The target was Prp, a ribosomal processing cysteine protease from Bacillota. The binder, a helical miniprotein of 69 residues, lay against a site formed mostly by β-strands, where aromatic and aliphatic side chains were interspersed with polar and charged ones.

Target sequence: MIDIKVERRRKEFVITITGHAQYAEPGKDIVCSAISALFENLIQSIEELTGACIYHDQTEGWHQIYGNHAEDDAILLVESFRLGCMSIASAYPDHVQCAYMKKG

Starting binder sequence: SMVERLVRERRARLNRLGDRAIRTGDSNDFLEFLKAAHQILRELHQAGASQATIDQFMARIHEVTAEVL

All structures, and every gain or loss in binding, came from computation and were not tested by experiment. Each mutant was made from, and compared with, the best design so far, termed the incumbent.

The first mutant, L34->F + A66->F, ranked lower than the starting design. In binder helix 2, F34 kept the leucine's contacts with target Y55 and Y66 and also reached Q64. In helix 3, F66 retained a backbone hydrogen bond to target K103 and added packing against M101 and K103. The extra contacts did not explain the decline, which could not be assigned to either replacement alone.

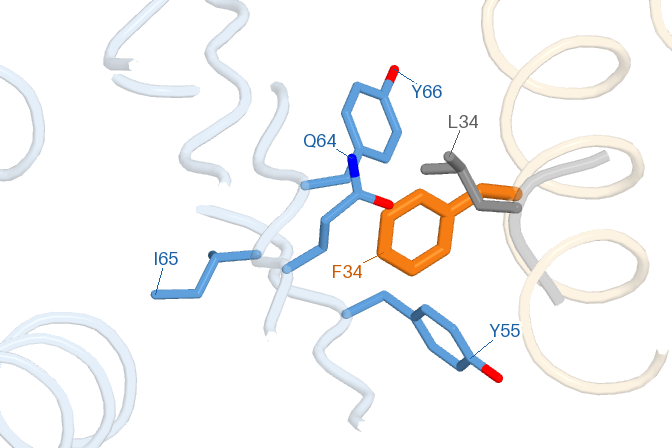
Binder L34->F beside target Y55, Q64 and Y66, with the old side chain in gray, the new one in orange and target residues in blue. The close-ups each come from a single predicted structure, whose polar contacts are dashed; the text goes by what most predictions agree on, which may be fewer bonds.

With F30->D, predicted binding was greatly reduced. The phenylalanine, in binder helix 2, had rested against target V14 and Y66, and the mutant could not be placed on the target with confidence. A short, charged carboxylate was probably a poor partner for this nonpolar patch, where it would shed water without compensation.

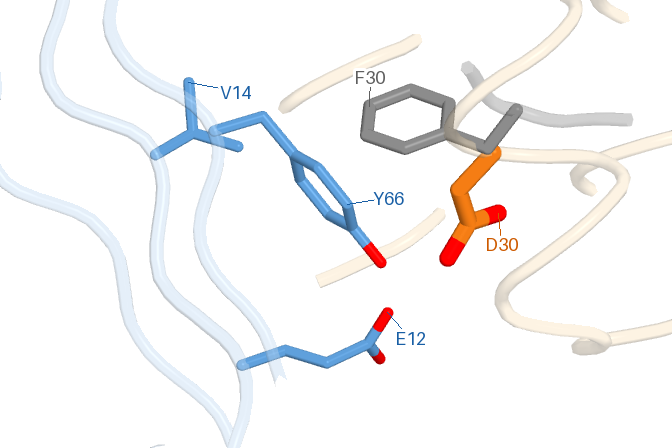
Binder F30->D with target E12, V14 and Y66.

H38->Y ranked far lower than the incumbent. From helix 2, binder H38 had touched target D57 and hydrogen-bonded to target Q64. No reliable complex was obtained with tyrosine, suggesting that the longer ring could not fit among these polar groups or reproduce the histidine's bond.

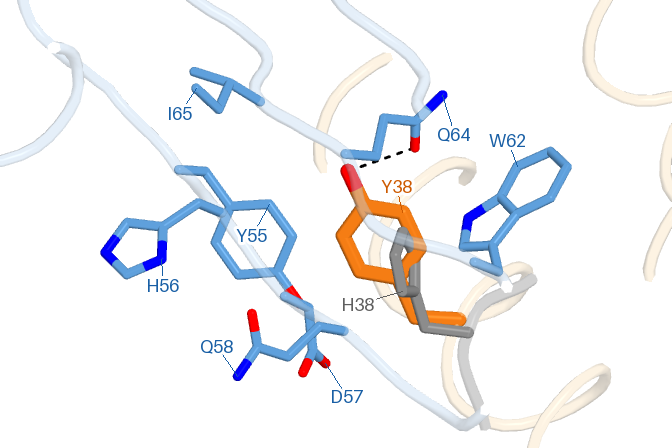
Binder H38->Y among target Y55, D57, W62 and Q64.

The replacement L34->V reduced predicted binding. Leucine had spanned target Y55 and Y66, whereas valine reached only Y55. Binder L31 picked up a contact with Y66, but the result suggested that the shorter, β-branched side chain covered the tyrosine pair less well.

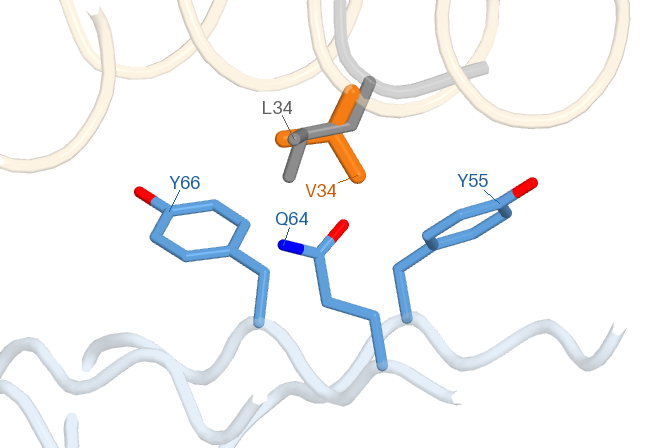
Binder L34->V next to target Y55, Q64 and Y66.

The double mutant F30->A + M58->I fell far below the incumbent in rank. Alanine removed the ring that had covered target V14 and Y66, while isoleucine replaced a helix 3 methionine lying against target W62. The binding mode became uncertain. Lost nonpolar packing at binder position 30 was a plausible cause, although the two effects were not separated.

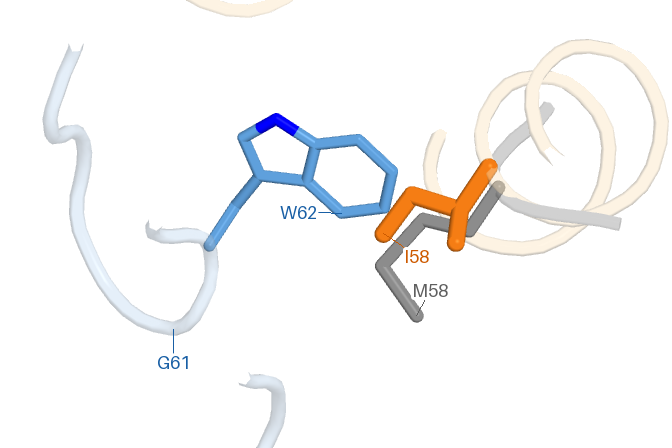
Binder M58->I near target G61 and W62.

Predicted binding dropped sharply with L69->Q. The binder's C-terminal leucine had nestled among target E7, R8, F13 and V14, with a backbone hydrogen bond to R9. Glutamine gave no dependable placement, possibly because its amide could not stand in for a hydrophobic side chain anchoring the end of the binder.

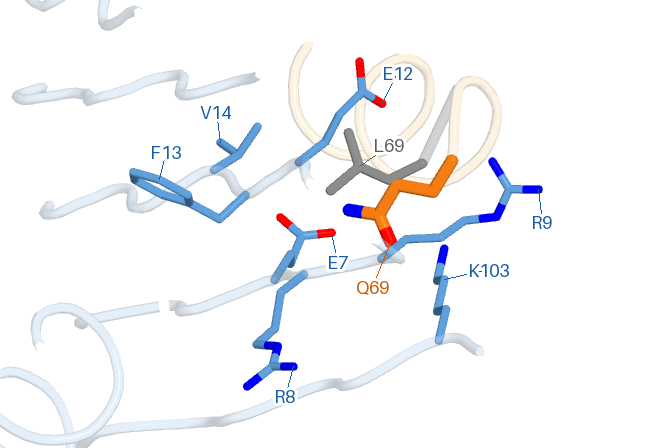
Binder L69->Q, superposed on the incumbent's pose, with target E7, R8, R9, F13 and V14.

Combining R42->W + L69->D gave a much lower rank. Binder R42, in helix 2, had formed a salt bridge with target D57, hydrogen-bonded to the backbone of target Q58 and leaned on T59. Tryptophan removed that positive charge, and aspartate put a negative one where binder L69 had met target E7 and V14. Either could have accounted for the lack of a confidently modelled complex.

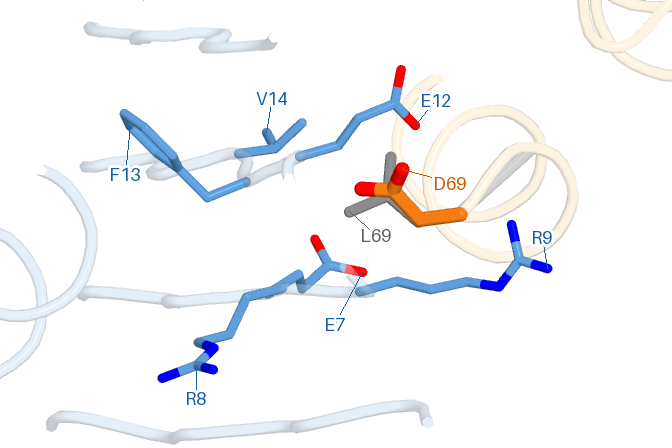
Binder L69->D, overlaid on the incumbent's pose, with target E7, R9, E12, F13 and V14.

For L31->F, predicted binding was strongly reduced. This helix 2 leucine had contacted target Y55, and the mutant's position on the target was poorly defined. Since both side chains are hydrophobic, the likelier difficulty was the size and rigidity of the ring.

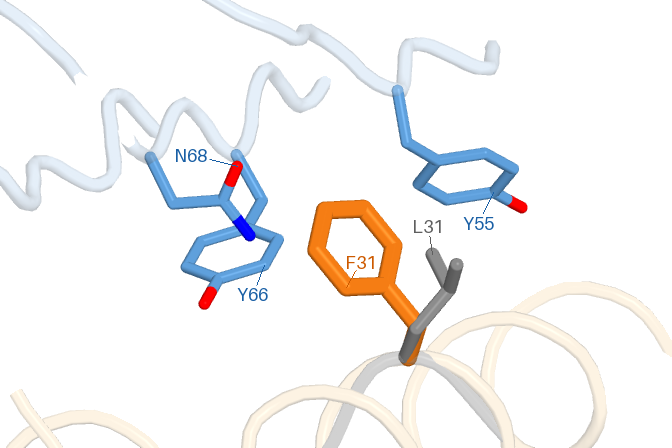
Binder L31->F, placed on the incumbent's pose, beside target Y55, Y66 and N68.

H62->Q + T65->I ranked higher and became the incumbent. In binder helix 3, H62 had lain against target T16 and W62; glutamine kept the W62 contact and hydrogen-bonded to target K5. Binder I65 met target V14 as threonine had, but with a wholly nonpolar side chain. The new bond, a better hydrophobic match or both may have contributed, as neither replacement was made alone.

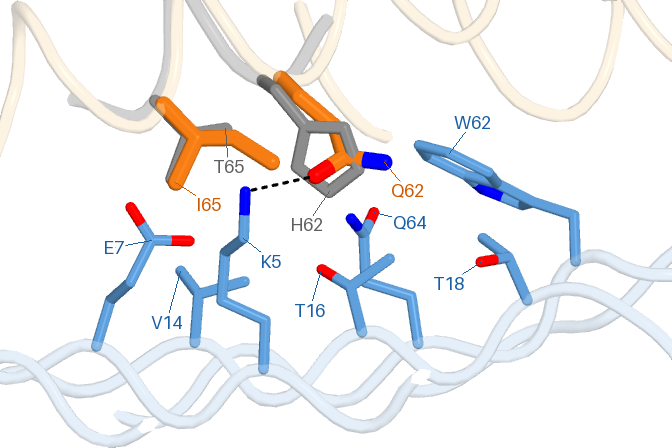
Binder H62->Q + T65->I with target K5, V14, T16 and W62.

On this background, A66->S greatly reduced predicted binding. Serine preserved the backbone hydrogen bond to target K103 and added a bond to target E7. Binder Q62 also bonded to E7, giving up its hydrogen bond to target K5, which it still touched, and its contact with W62. That rearrangement, or serine's weaker helix preference, may have outweighed the new bonds.

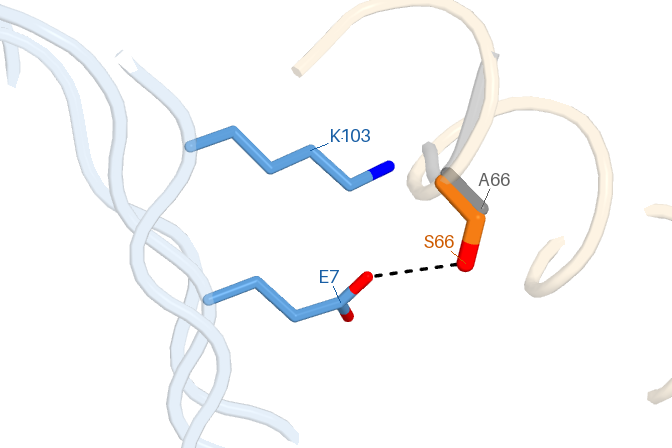
Binder A66->S with target E7 and K103.

A66->T likewise ranked far lower. Threonine hydrogen-bonded to target E7 and kept the backbone bond to K103, while binder Q62 again exchanged its links to target K5 and W62 for a bond to E7. The repetition suggested that a hydroxyl here disturbed a more useful arrangement one helical turn away.

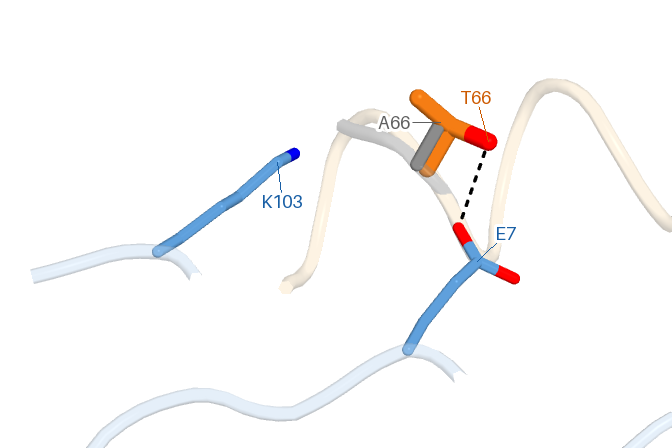
Binder A66->T beside target E7 and K103.

With M58->Q, predicted binding improved, and the replacement was carried forward. Binder Q58 lay against target W62 just as methionine had, so the contacts offered no clear explanation. Glutamine may have suited a partly exposed position, presenting its methylenes to the ring and its amide to water.

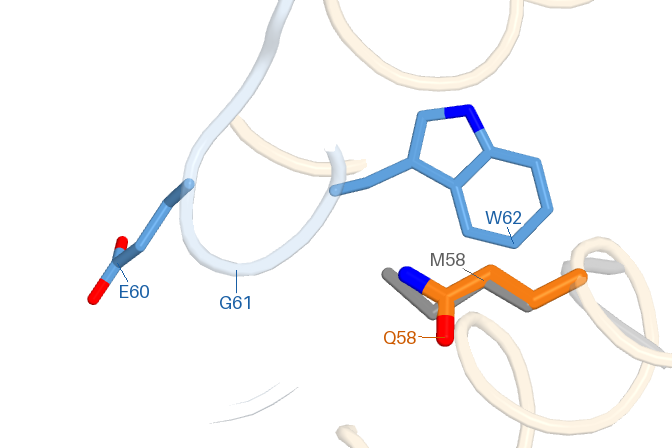
Binder M58->Q near target E60, G61 and W62.

H38->N ranked higher and was retained in the incumbent. Histidine had by then been touching target Y55 and D57 and hydrogen-bonding to Q64. Asparagine kept the D57 contact and the Q64 bond, and also hydrogen-bonded to target Y55 and W62. Its compact amide, both donor and acceptor, appeared to fit a polar niche for which tyrosine had probably been too large.

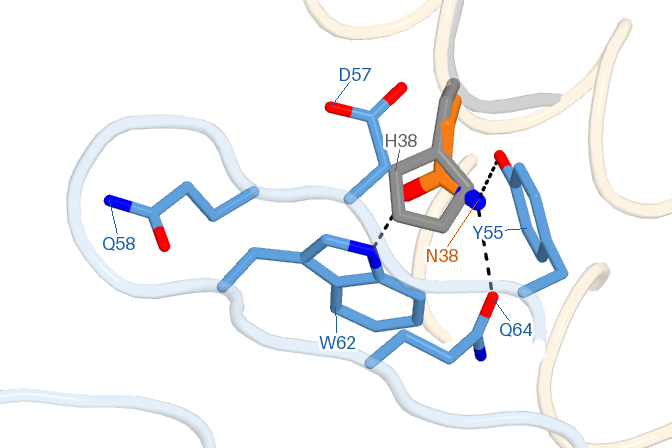
Binder H38->N among target Y55, D57, W62 and Q64.

A large reduction in predicted binding followed F30->Q. Without the phenyl ring against target V14 and Y66, no trustworthy arrangement of the two chains emerged. Because glutamine is neutral, charge alone was unlikely to explain the earlier aspartate result; loss of hydrophobic surface fitted both, as well as the alanine-containing mutant.

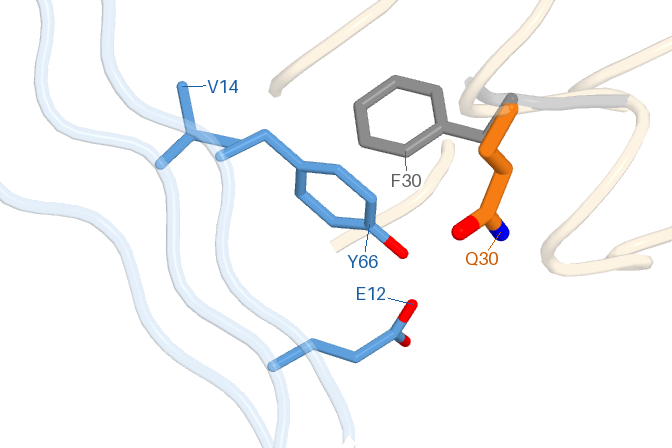
Binder F30->Q, superposed on the incumbent's pose, with target E12, V14 and Y66.

The L41->E mutant ranked far below the incumbent. From helix 2, glutamate still touched target W62 as leucine had, but binder Q62 lost its contact with that ring. Placing a carboxylate against the tryptophan probably carried a desolvation cost that leucine did not.

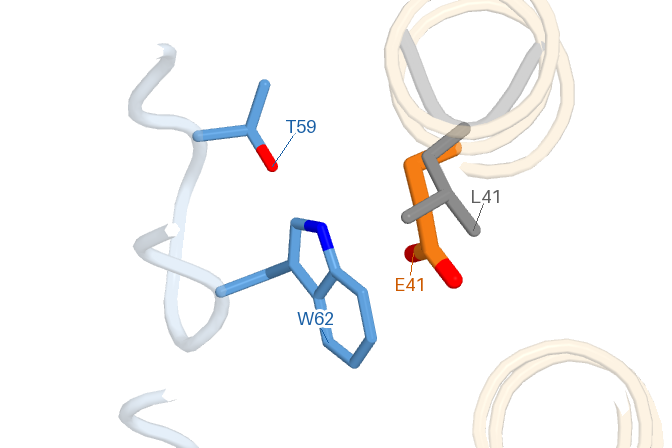
Binder L41->E next to target T59 and W62.

I65->L markedly reduced predicted binding. Both isomers contacted target V14, leaving the size of the loss unexplained by contacts. Isoleucine and the original threonine are both β-branched, so side-chain shape may have mattered here in addition to hydrophobicity.

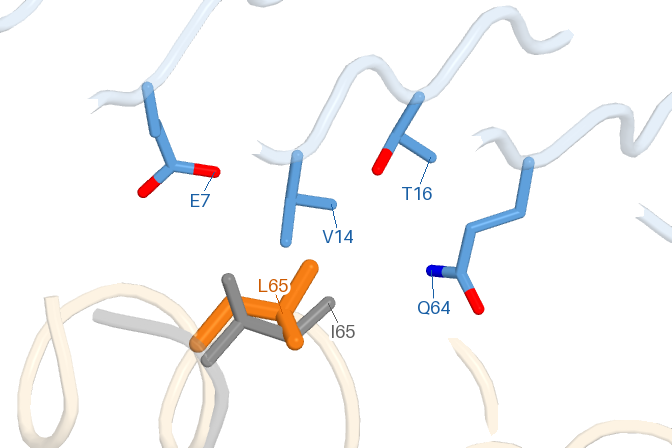
Binder I65->L with target E7, V14, T16 and Q64.

After F30->L, predicted binding was essentially unchanged, and the incumbent kept phenylalanine. Leucine maintained the contact with target Y66 but no longer reached V14. Elsewhere, target R9 gained a backbone hydrogen bond with binder G25 and a contact with binder L69. A sizeable hydrophobic side chain therefore seemed sufficient at position 30, even without a ring.

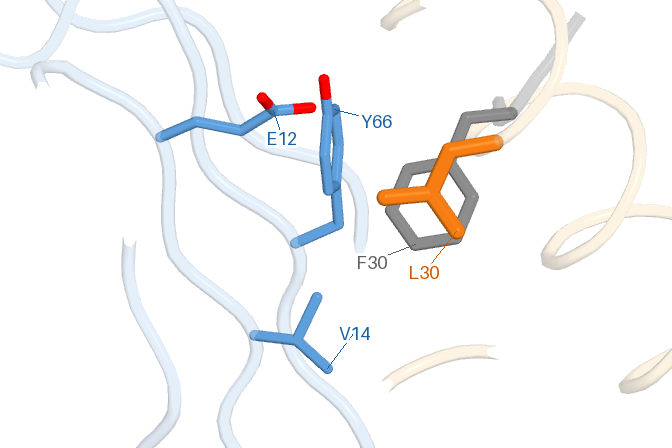
Binder F30->L beside target E12, V14 and Y66.

Q58->I in the binder ranked lower. Isoleucine remained against target W62, but binder Q62 no longer touched that residue. A β-branched side chain may have fitted around the tryptophan less well than flexible glutamine, despite being more hydrophobic.

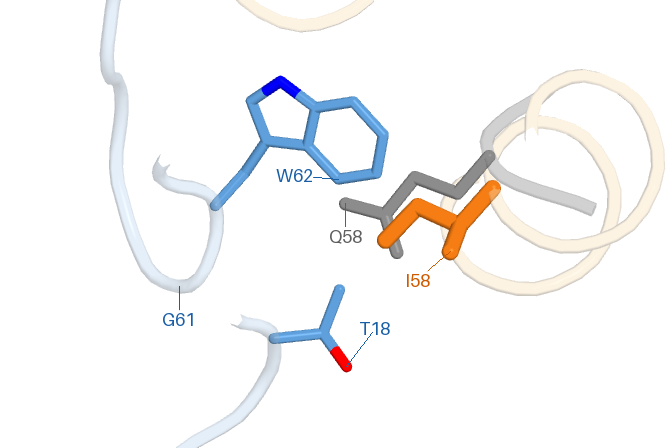
Binder Q58->I near target T18, G61 and W62.

Predicted binding was much reduced by R42->F. The salt bridge to target D57 disappeared, and the ring only grazed target T59. New hydrogen bonds from binder H45 to the target E60 backbone and from binder Q62 to target K5 evidently did not compensate. Together with the earlier tryptophan-containing mutant, this pointed to the importance of the charge pair.

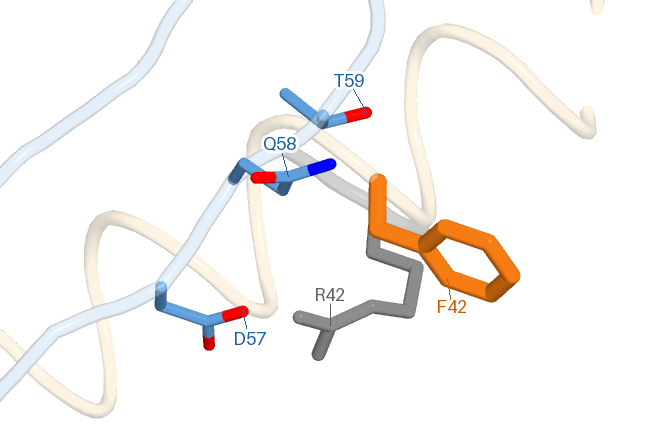
Binder R42->F with target D57, Q58 and T59.

The best design overall carried H38->N + M58->Q + H62->Q + T65->I. It ranked far higher than the starting design, and its interface was predicted with confidence.

Final binder sequence: SMVERLVRERRARLNRLGDRAIRTGDSNDFLEFLKAANQILRELHQAGASQATIDQFQARIQEVIAEVL

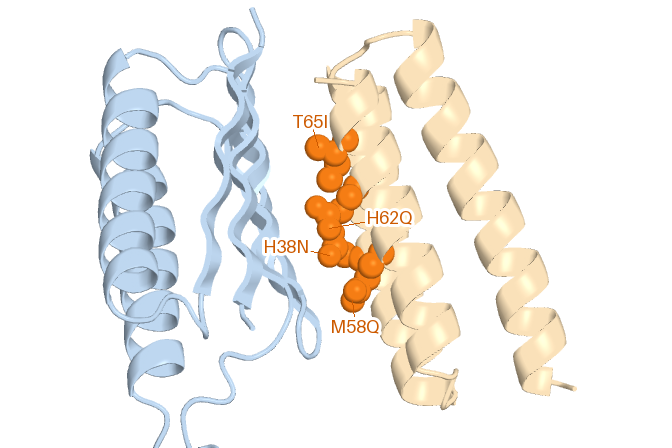
The final complex, with the target in pale blue, the binder in pale orange and side chains that differ from the start as orange spheres.

Taken together, the predictions favored a binder that covered the target's nonpolar strand residues with closely fitting side chains. Binder position 30 needed a large hydrophobic residue, phenylalanine or leucine, against target Y66, and leucines at 31 and 34 were preferred over target Y55 and Y66. Binder I65 and L69 covered target V14. Around target W62, the favored combination was hydrophobic binder L41 and I61 with glutamines at 58 and 62, although I61 was never varied and Q62 was introduced only together with I65. The main polar anchors were a small amide at binder position 38, bonding to target Y55, W62 and Q64, and arginine at 42, paired with target D57.

The predictions disfavored polar or charged residues at binder positions 30, 41 and 69, bulky aromatics at 31, 38 and 42, valine at 34, isoleucine at 58 and leucine at 65. Position 66 was best left as alanine, since serine and threonine each added a hydrogen bond yet ranked far lower.